# Reading a minibinder's interface with deoxyribokinase

The surface this binder covers on bacterial deoxyribokinase is made of loops, short stretches of helix and a little strand. It is a proline-rich, partly hydrophobic patch with charged side chains around it. The binder is a helical miniprotein of 77 residues.

Target sequence: MAAKILLVGSVMMDLILRCERAPEPSESVLGHDYRNAPGGKGSNAAVAAARTGAQVSAYATIGDDANGEYLLDCWKKEGVDTTFTITKPGANTGFVAITLEDNGQNRLIIFPGANMLTPPDELEKVFENDFDAVLLQFEIPLETNAKAIELANKKGIITVLDAGPAQDYPLEKLPPVTILSPNETETKALVGIYPADHASCREAAQKLMARNGCKFVVLKLGERGSYLYGEGLDVMVPPYKVDAIDPTAAGDAFTGTLAKAFVEMGDLVEAAKYASASGALTCTQLGAQPSLPTAAEIDAFLATQK

Starting binder: GMVSIKELKEQIREKFKDNEEARLNALSSVDSIFGNQENVTKREVSWFYEYYMLNIPPSDPEGKKKVRELFEKILSE

This is the structural model for those sequences.
Amino acid sequence: MAAKILLVGSVMMDLILRCERAPEPSESVLGHDYRNAPGGKGSNAAVAAARTGAQVSAYATIGDDANGEYLLDCWKKEGVDTTFTITKPGANTGFVAITLEDNGQNRLIIFPGANMLTPPDELEKVFENDFDAVLLQFEIPLETNAKAIELANKKGIITVLDAGPAQDYPLEKLPPVTILSPNETETKALVGIYPADHASCREAAQKLMARNGCKFVVLKLGERGSYLYGEGLDVMVPPYKVDAIDPTAAGDAFTGTLAKAFVEMGDLVEAAKYASASGALTCTQLGAQPSLPTAAEIDAFLATQK
Amino acid sequence: GMVSIKELKEQIREKFKDNEEARLNALSSVDSIFGNQENVTKREVSWFYEYYMLNIPPSDPEGKKKVRELFEKILSE
């Protein structure tokens, strides 16, 4: 049966500004073009999971503005259930201004807006429904994250926390999650260790686990693959080599796909291999959500890697 | 309880009266998070405090102290 996944997280409108290079101070430059696109770490992970066949519901907060209407429509078109999505009167939908330079460099200015008003109060009613996993990030109030994890733990529901953006969040204030998944810079921010090799990955994972009590740590290592720790695991999962052109949303694709694959496969190593393929394919195309692969695309890619 | 955004802004103006940049940044962040709401809950103010404290650079410890003093007073009331 298809995995039933609840996003408790963020949604943003990205304004993408394509230009040769970002202006110097006091400089005006002409852009190539601009467009709005759906984004946010939460939404990217949710859409990634949905495109691989998961049944996804979104608990998130938008404003009562045109950007919010657009983001709801984008989710509906992706098959994401918006029944639990909150429209907060008077609030501004989350927004990100992104310069995308010809050399592939991007720069982000983030306005969380309504995401930071996402309340814990409605979650008890949401959890009257059945879910197999919950996707979480650090783009909503920590109190709301904590409530979602608490409710999920009471029902034995898997929790997957993408531990970004990079900050030293108070992990010990959260109930233990099932999977805690930072990237390299997020790991450094959380435990003071950059995971550069197997030994430092293990040390970092042990410190992360000590802070939260999580069952597993999954370090996202980019071109070096991933590292899995917990329940007897202490293993590197190698990367898939691709010609990366845009790493935007690759970590979100990994996390959303990981949650879906772990529910369906019951094996974290195999789920991480599947999620790694999703992340790798995401890197081969421009954009965040447009680059997220379907299950068929992932399967075809994996067939070429035998 | 509820917190008036007008009163919150007045307290920010007073707390940062001697630092125009810090004052404007705090006032703009209130508008960015709360939009055109007139009243918010203390819980929502605590979420704003959480967010805003993370965005003050480590090189500005006096700004962090002033923000902490202001919001901890509001939230303890």

The patch runs from the target's F111 through M116 and L117 to P120, with the K88–N92 loop, P141–E143 and Q167–Y169 nearby. The binder meets it with helix 2, helix 3 and the loop between them. Each mutant is built on the running best and compared with it. All structures and effects on binding here come from a prediction model, not a laboratory test.

## 1. What does F34W do in helix 2?

F34W underperforms the starting design in silico. The binder's F34 rests against the target's L117, as does the larger tryptophan. The binder's S32 and N55 gain contacts with the target's F111 and Q167, but its N36 loses a backbone hydrogen bond to the target's G90. The extra bulk may displace the binder's loop. The starting design stays.

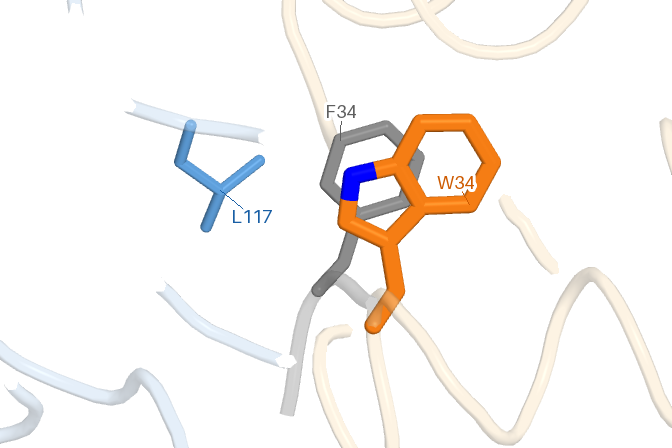
F34W beside the target's L117, with the old side chain in gray, the new one in orange and target residues in blue. Only one of the repeated predictions is pictured each time, with dashes for its possible hydrogen bonds; the text goes by what most predictions agree on, which may be fewer bonds.

## 2. How does E21S fare?

This mutant outperforms the starting design in silico. Position 21 is in the binder's helix 2, and neither glutamate nor serine engages the target consistently there, so its contacts do not explain the gain. E21S is carried forward in the new running best.

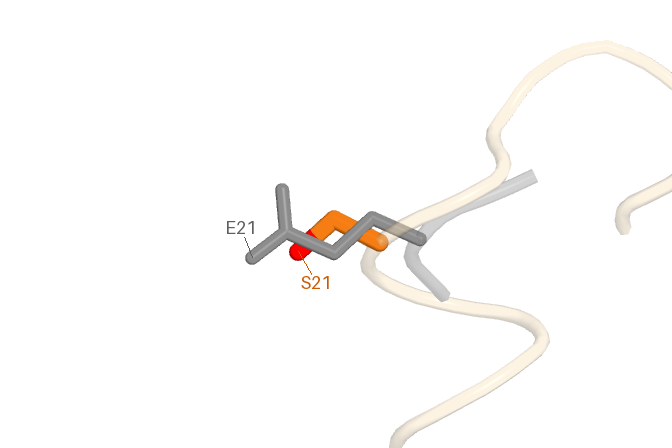
E21S, with no target residue close enough to draw.

## 3. What happens with Q37M in the loop?

Q37M computes about level with the running best. The binder's glutamine lies against the target's G90, while the flexible, nonpolar methionine also reaches K88, A91 and L117. Touching more of the target brings no clear predicted benefit, and Q37 stays.

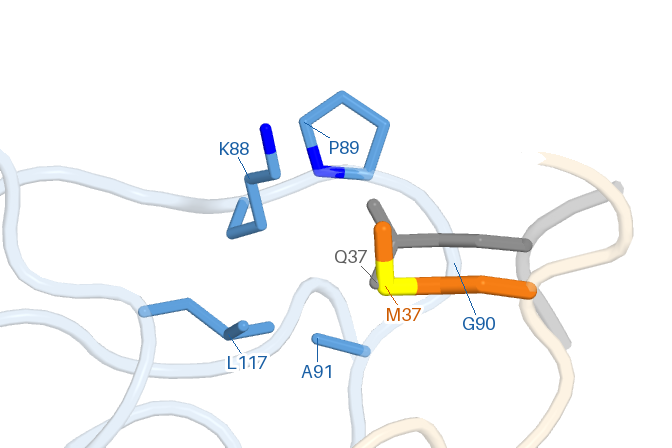
Q37M with the target's K88, P89, G90, A91 and L117.

## 4. What do Q37S, W47Y and N55Y do together?

In silico, the combination underperforms and is set aside. The binder's W47, in helix 3, spreads across the target's L117, T118, P119, P120 and P141 and hydrogen-bonds to E143. Tyrosine keeps only P141 and the hydrogen bond. Serine at 37 merely grazes the target's G90 loop, and tyrosine at 55 gives up a hydrogen bond to the target's Q167.

The binder's R43 also loses its salt bridge to the target's E143, and its E50 no longer nestles against L142. Shrinking the broad tryptophan ring is a plausible cause, but no substitution is isolated.

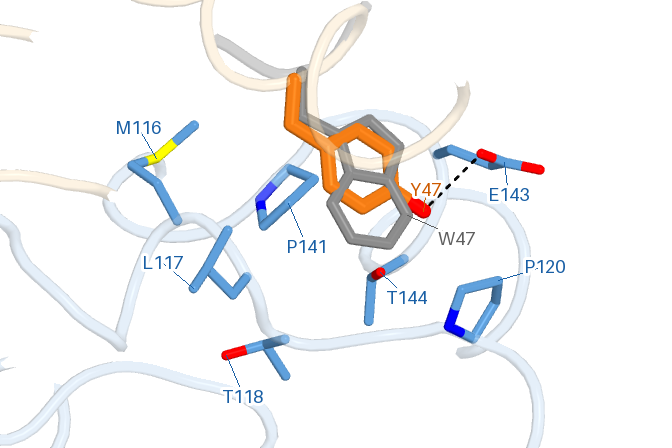
W47Y among target residues including L117, T118, P120, P141 and E143.

## 5. What comes of I33M, E50D and L54V?

This mutant underperforms by a wide margin in silico and is dropped. The binder's I33 in helix 2 touches the target's P112, M116 and L117, whereas methionine keeps only M116. In helix 3, E50 lies against the target's L142 and hydrogen-bonds to its backbone, and the shorter aspartate loses that hold. Valine at 54 still meets the target's Q167 and Y169, but without the backbone hydrogen bond to Q167. Any of these losses could contribute.

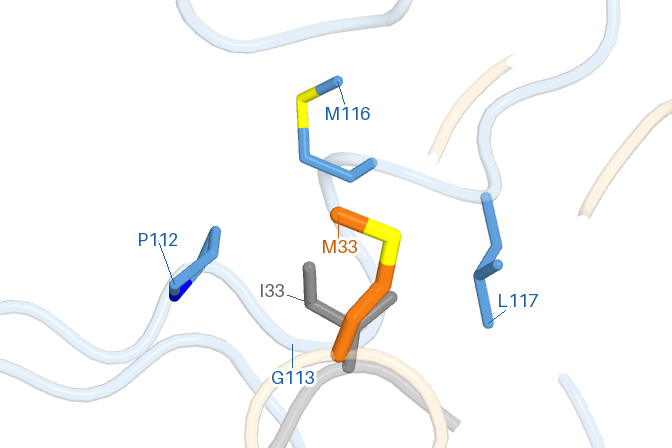
I33M with the target's P112, G113, M116 and L117.

## 6. How does helix 3 respond to E44D?

E44D heavily underperforms in silico. The binder's E44 forms a salt bridge with the target's K88 and leans on L117. Aspartate keeps the charge and the L117 contact but, one carbon shorter, loses the bridge. Next door, the binder's R43 lets go of the target's P120 and E143. Reach appears to matter along with charge, and E44 stays.

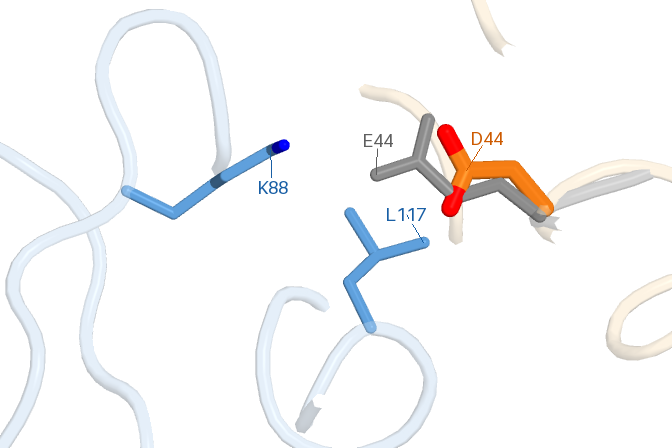
E44D with the target's K88 and L117.

## 7. What is the effect of R13K in helix 1?

R13K makes no appreciable difference in silico. Both side chains are positively charged, and neither has a lasting contact with the target from this binder position. The running best is unchanged.

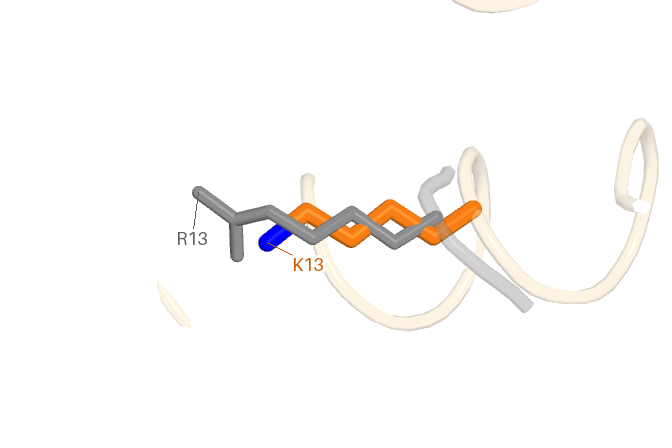
R13K, with no target residue near enough to show.

## 8. What does E44A do?

The mutant underperforms severely in silico and is discarded. The model cannot place it reliably on the target, so there are no new contacts to read. Alanine has neither the charge to pair with the target's K88 nor much side chain to lay against L117. Together with E44D, this suggests that the binder relies on glutamate's salt bridge.

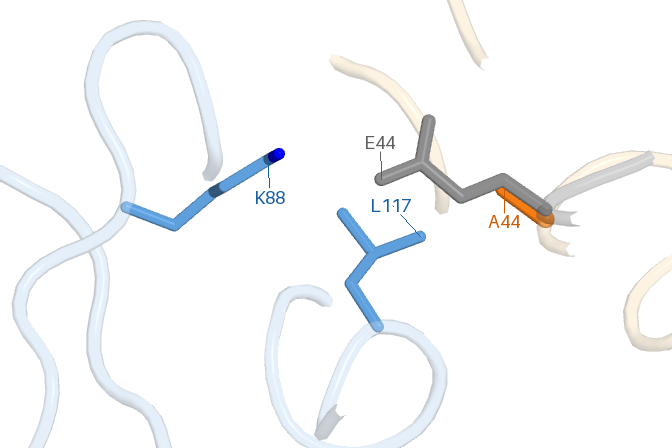
E44A laid onto the earlier design's pose, with the target's K88 and L117.

## 9. Where does G35Q leave the design?

G35Q underperforms in silico, so glycine stays. The binder's G35, in the loop, only brushes the target's G90 and N92, and glutamine adds a light touch on F111. The binder's S32 and N36 gain hydrogen bonds to the target's G113 and N92, but N36 and Q37 lose their contacts with G90. Glycine permits backbone angles that other residues disfavor, which may help this loop settle against the target.

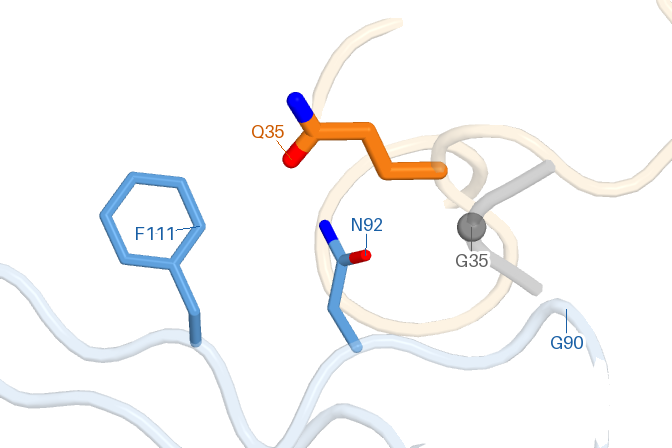
G35Q with the target's G90, N92 and F111.

## 10. How do I33M, Q37D and R43K fare as a set?

They underperform badly in silico and are not kept. No dependable bound arrangement emerges. In the running best, the binder's I33 sits on the hydrophobic patch and its Q37 on the target's G90, while its R43 lies over P120 and forms salt bridges with D121 and E143. Lysine keeps the charge but lacks arginine's broad, forked tip, and aspartate adds a negative charge to the loop. Their effects cannot be separated from that of I33M.

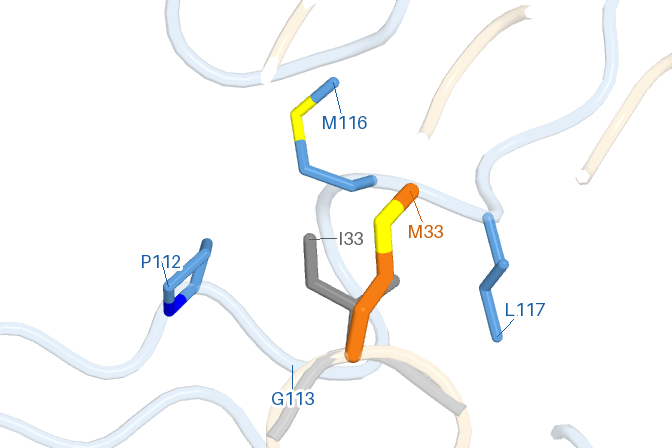
I33M laid onto the earlier design's pose, with the target's P112, G113, M116 and L117.

## 11. What happens with Y51M in helix 3?

In silico, Y51M underperforms by a long way. The binder's tyrosine covers the target's P112 and M116, while methionine reaches only M116. Aromatic rings stack well against proline, so losing that flat face probably contributes. Y51 stays.

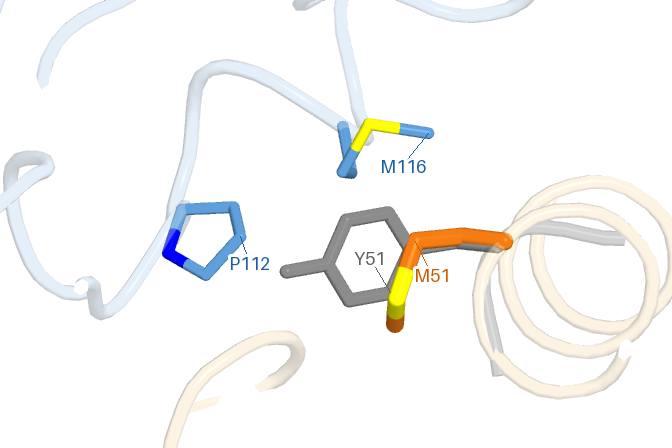
Y51M with the target's P112 and M116.

## 12. What comes of Q11R, Q37M and N55Q?

The trio outperforms the running best in silico. The binder's position 11, in helix 1, has no persistent target contact before or after. Methionine at 37 keeps the contact with the target's G90 and adds K88. Glutamine at 55 only skims the target's Q167, where asparagine makes a hydrogen bond.

Q37M alone is about neutral, and the other substitutions are never tried singly, so the source of the gain is unresolved. All three join E21S in the new running best.

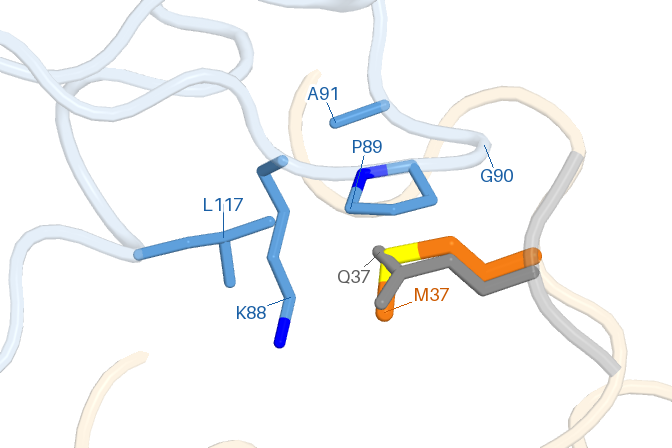
Q37M with the target's K88, P89, G90, A91 and L117.

## 13. What do F34M, R43W and E50A do together?

This mutant sharply underperforms in silico and is dropped. Its position on the target is too uncertain to interpret. It removes the binder's aromatic ring beside the target's L117, the positive charge that pairs with D121 and E143, and the side chain that hydrogen-bonds to the backbone of L142. Each is a possible cause.

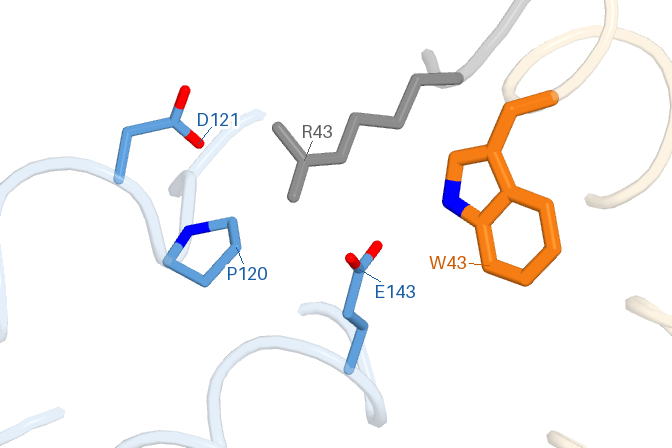
R43W laid onto the earlier design's pose, with the target's P120, D121 and E143.

## 14. How does helix 2 respond to S32L?

S32L underperforms greatly in silico. The binder's S32 sits against the target's F111, and its backbone hydrogen-bonds to that of G113. Leucine keeps the F111 contact but loses the bond. A small side chain probably lets the two backbones approach closely, and serine stays.

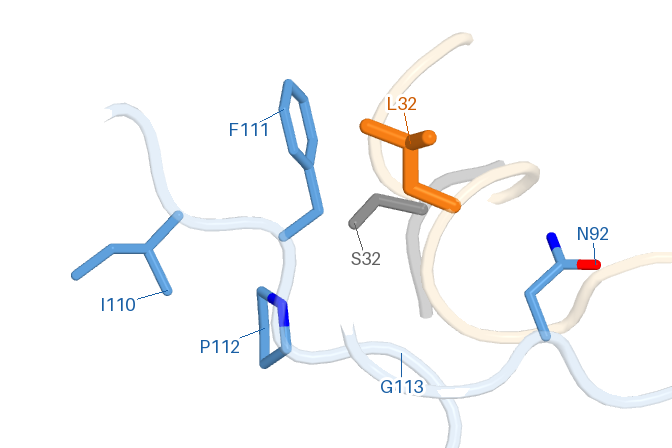
S32L with the target's N92, I110, F111, P112 and G113.

## 15. What is the effect of I33L, M37I and Y51W?

These substitutions underperform in silico and are not carried forward. The binder's L33 still meets the target's M116 and L117, and its W51 still covers P112 and M116. Isoleucine at 37 keeps the target's K88 and G90 and adds A91. With every partner at these positions retained, the contacts offer no clear explanation.

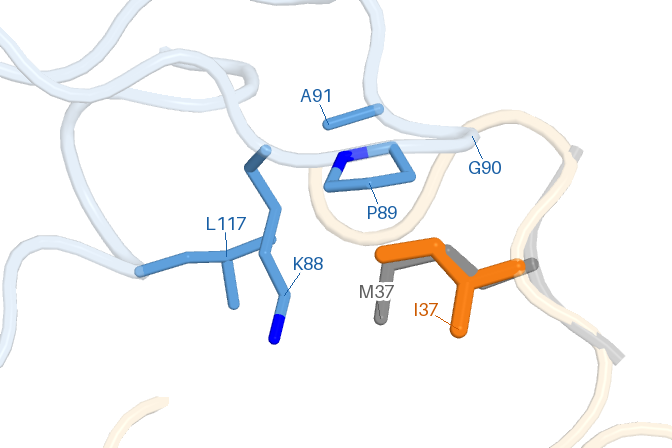
M37I with the target's K88, P89, G90, A91 and L117.

## 16. How do G35N, E44L and E50M fare?

The mutant underperforms steeply in silico, leaving the running best in place. The model finds no trustworthy way to seat it. The binder loses its loop glycine, and nonpolar side chains replace the glutamates that bond to the target's K88 and the backbone of L142. The result fits the other substitutions at position 44, though E44L cannot be singled out.

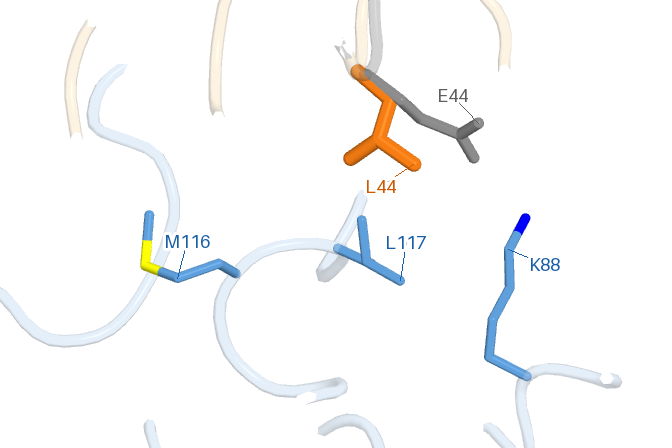
E44L laid onto the earlier design's pose, with the target's K88, M116 and L117.

## 17. What does F34P do?

F34P underperforms by a large margin in silico and is not kept. Proline at this binder position leaves the target's L117 and only grazes G90 and A91. The binder's F48 picks up a contact with L117, which evidently does not compensate. Proline removes the aromatic ring and lacks the backbone NH used in helical hydrogen bonding, so both fit and helix shape may suffer.

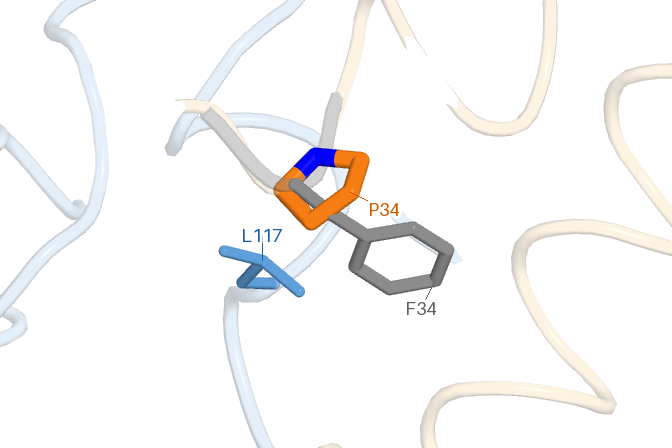
F34P with the target's L117.

## What does this target want from a binder?

The overall best is mutant 12, carrying Q11R, E21S, Q37M and N55Q. It far outperforms the starting design in silico, and its interface is predicted with confidence.

Final binder: GMVSIKELKERIREKFKDNESARLNALSSVDSIFGNMENVTKREVSWFYEYYMLQIPPSDPEGKKKVRELFEKILSE

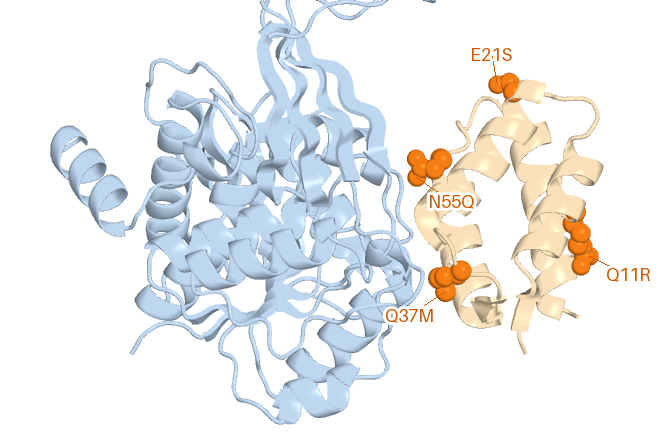
The final complex, with the target in pale blue, the binder in pale orange and side chains that differ from the start as orange spheres.

The predictions favor a close-fitting hydrophobic center: binder I33 and F34 against the target's L117, Y51 across P112 and M116, and W47 spanning L117 to P120 and P141. At the edge, the binder's L54 rests on the target's Y169.

Around that center, they favor long charged side chains: binder E44 reaching the target's K88, R43 pairing with D121 and E143, and E50 bonding to the backbone of L142. They also favor a small serine at binder position 32 and glycine at 35, which seem to preserve backbone hydrogen bonds to the target's G113 and G90. Position 37 accepts glutamine or methionine.

Single substitutions give the firmest evidence, at binder positions 32, 34, 35, 44 and 51. The case for 33, 43, 47, 50 and 54 rests on contacts and combined changes. The predictions argue against shortening E44, removing the ring at 51, enlarging 32 or 35, and putting tryptophan or proline at 34. Extra contacts alone do not ensure better predicted binding, and both computed gains here include a substitution with no lasting contact with the target.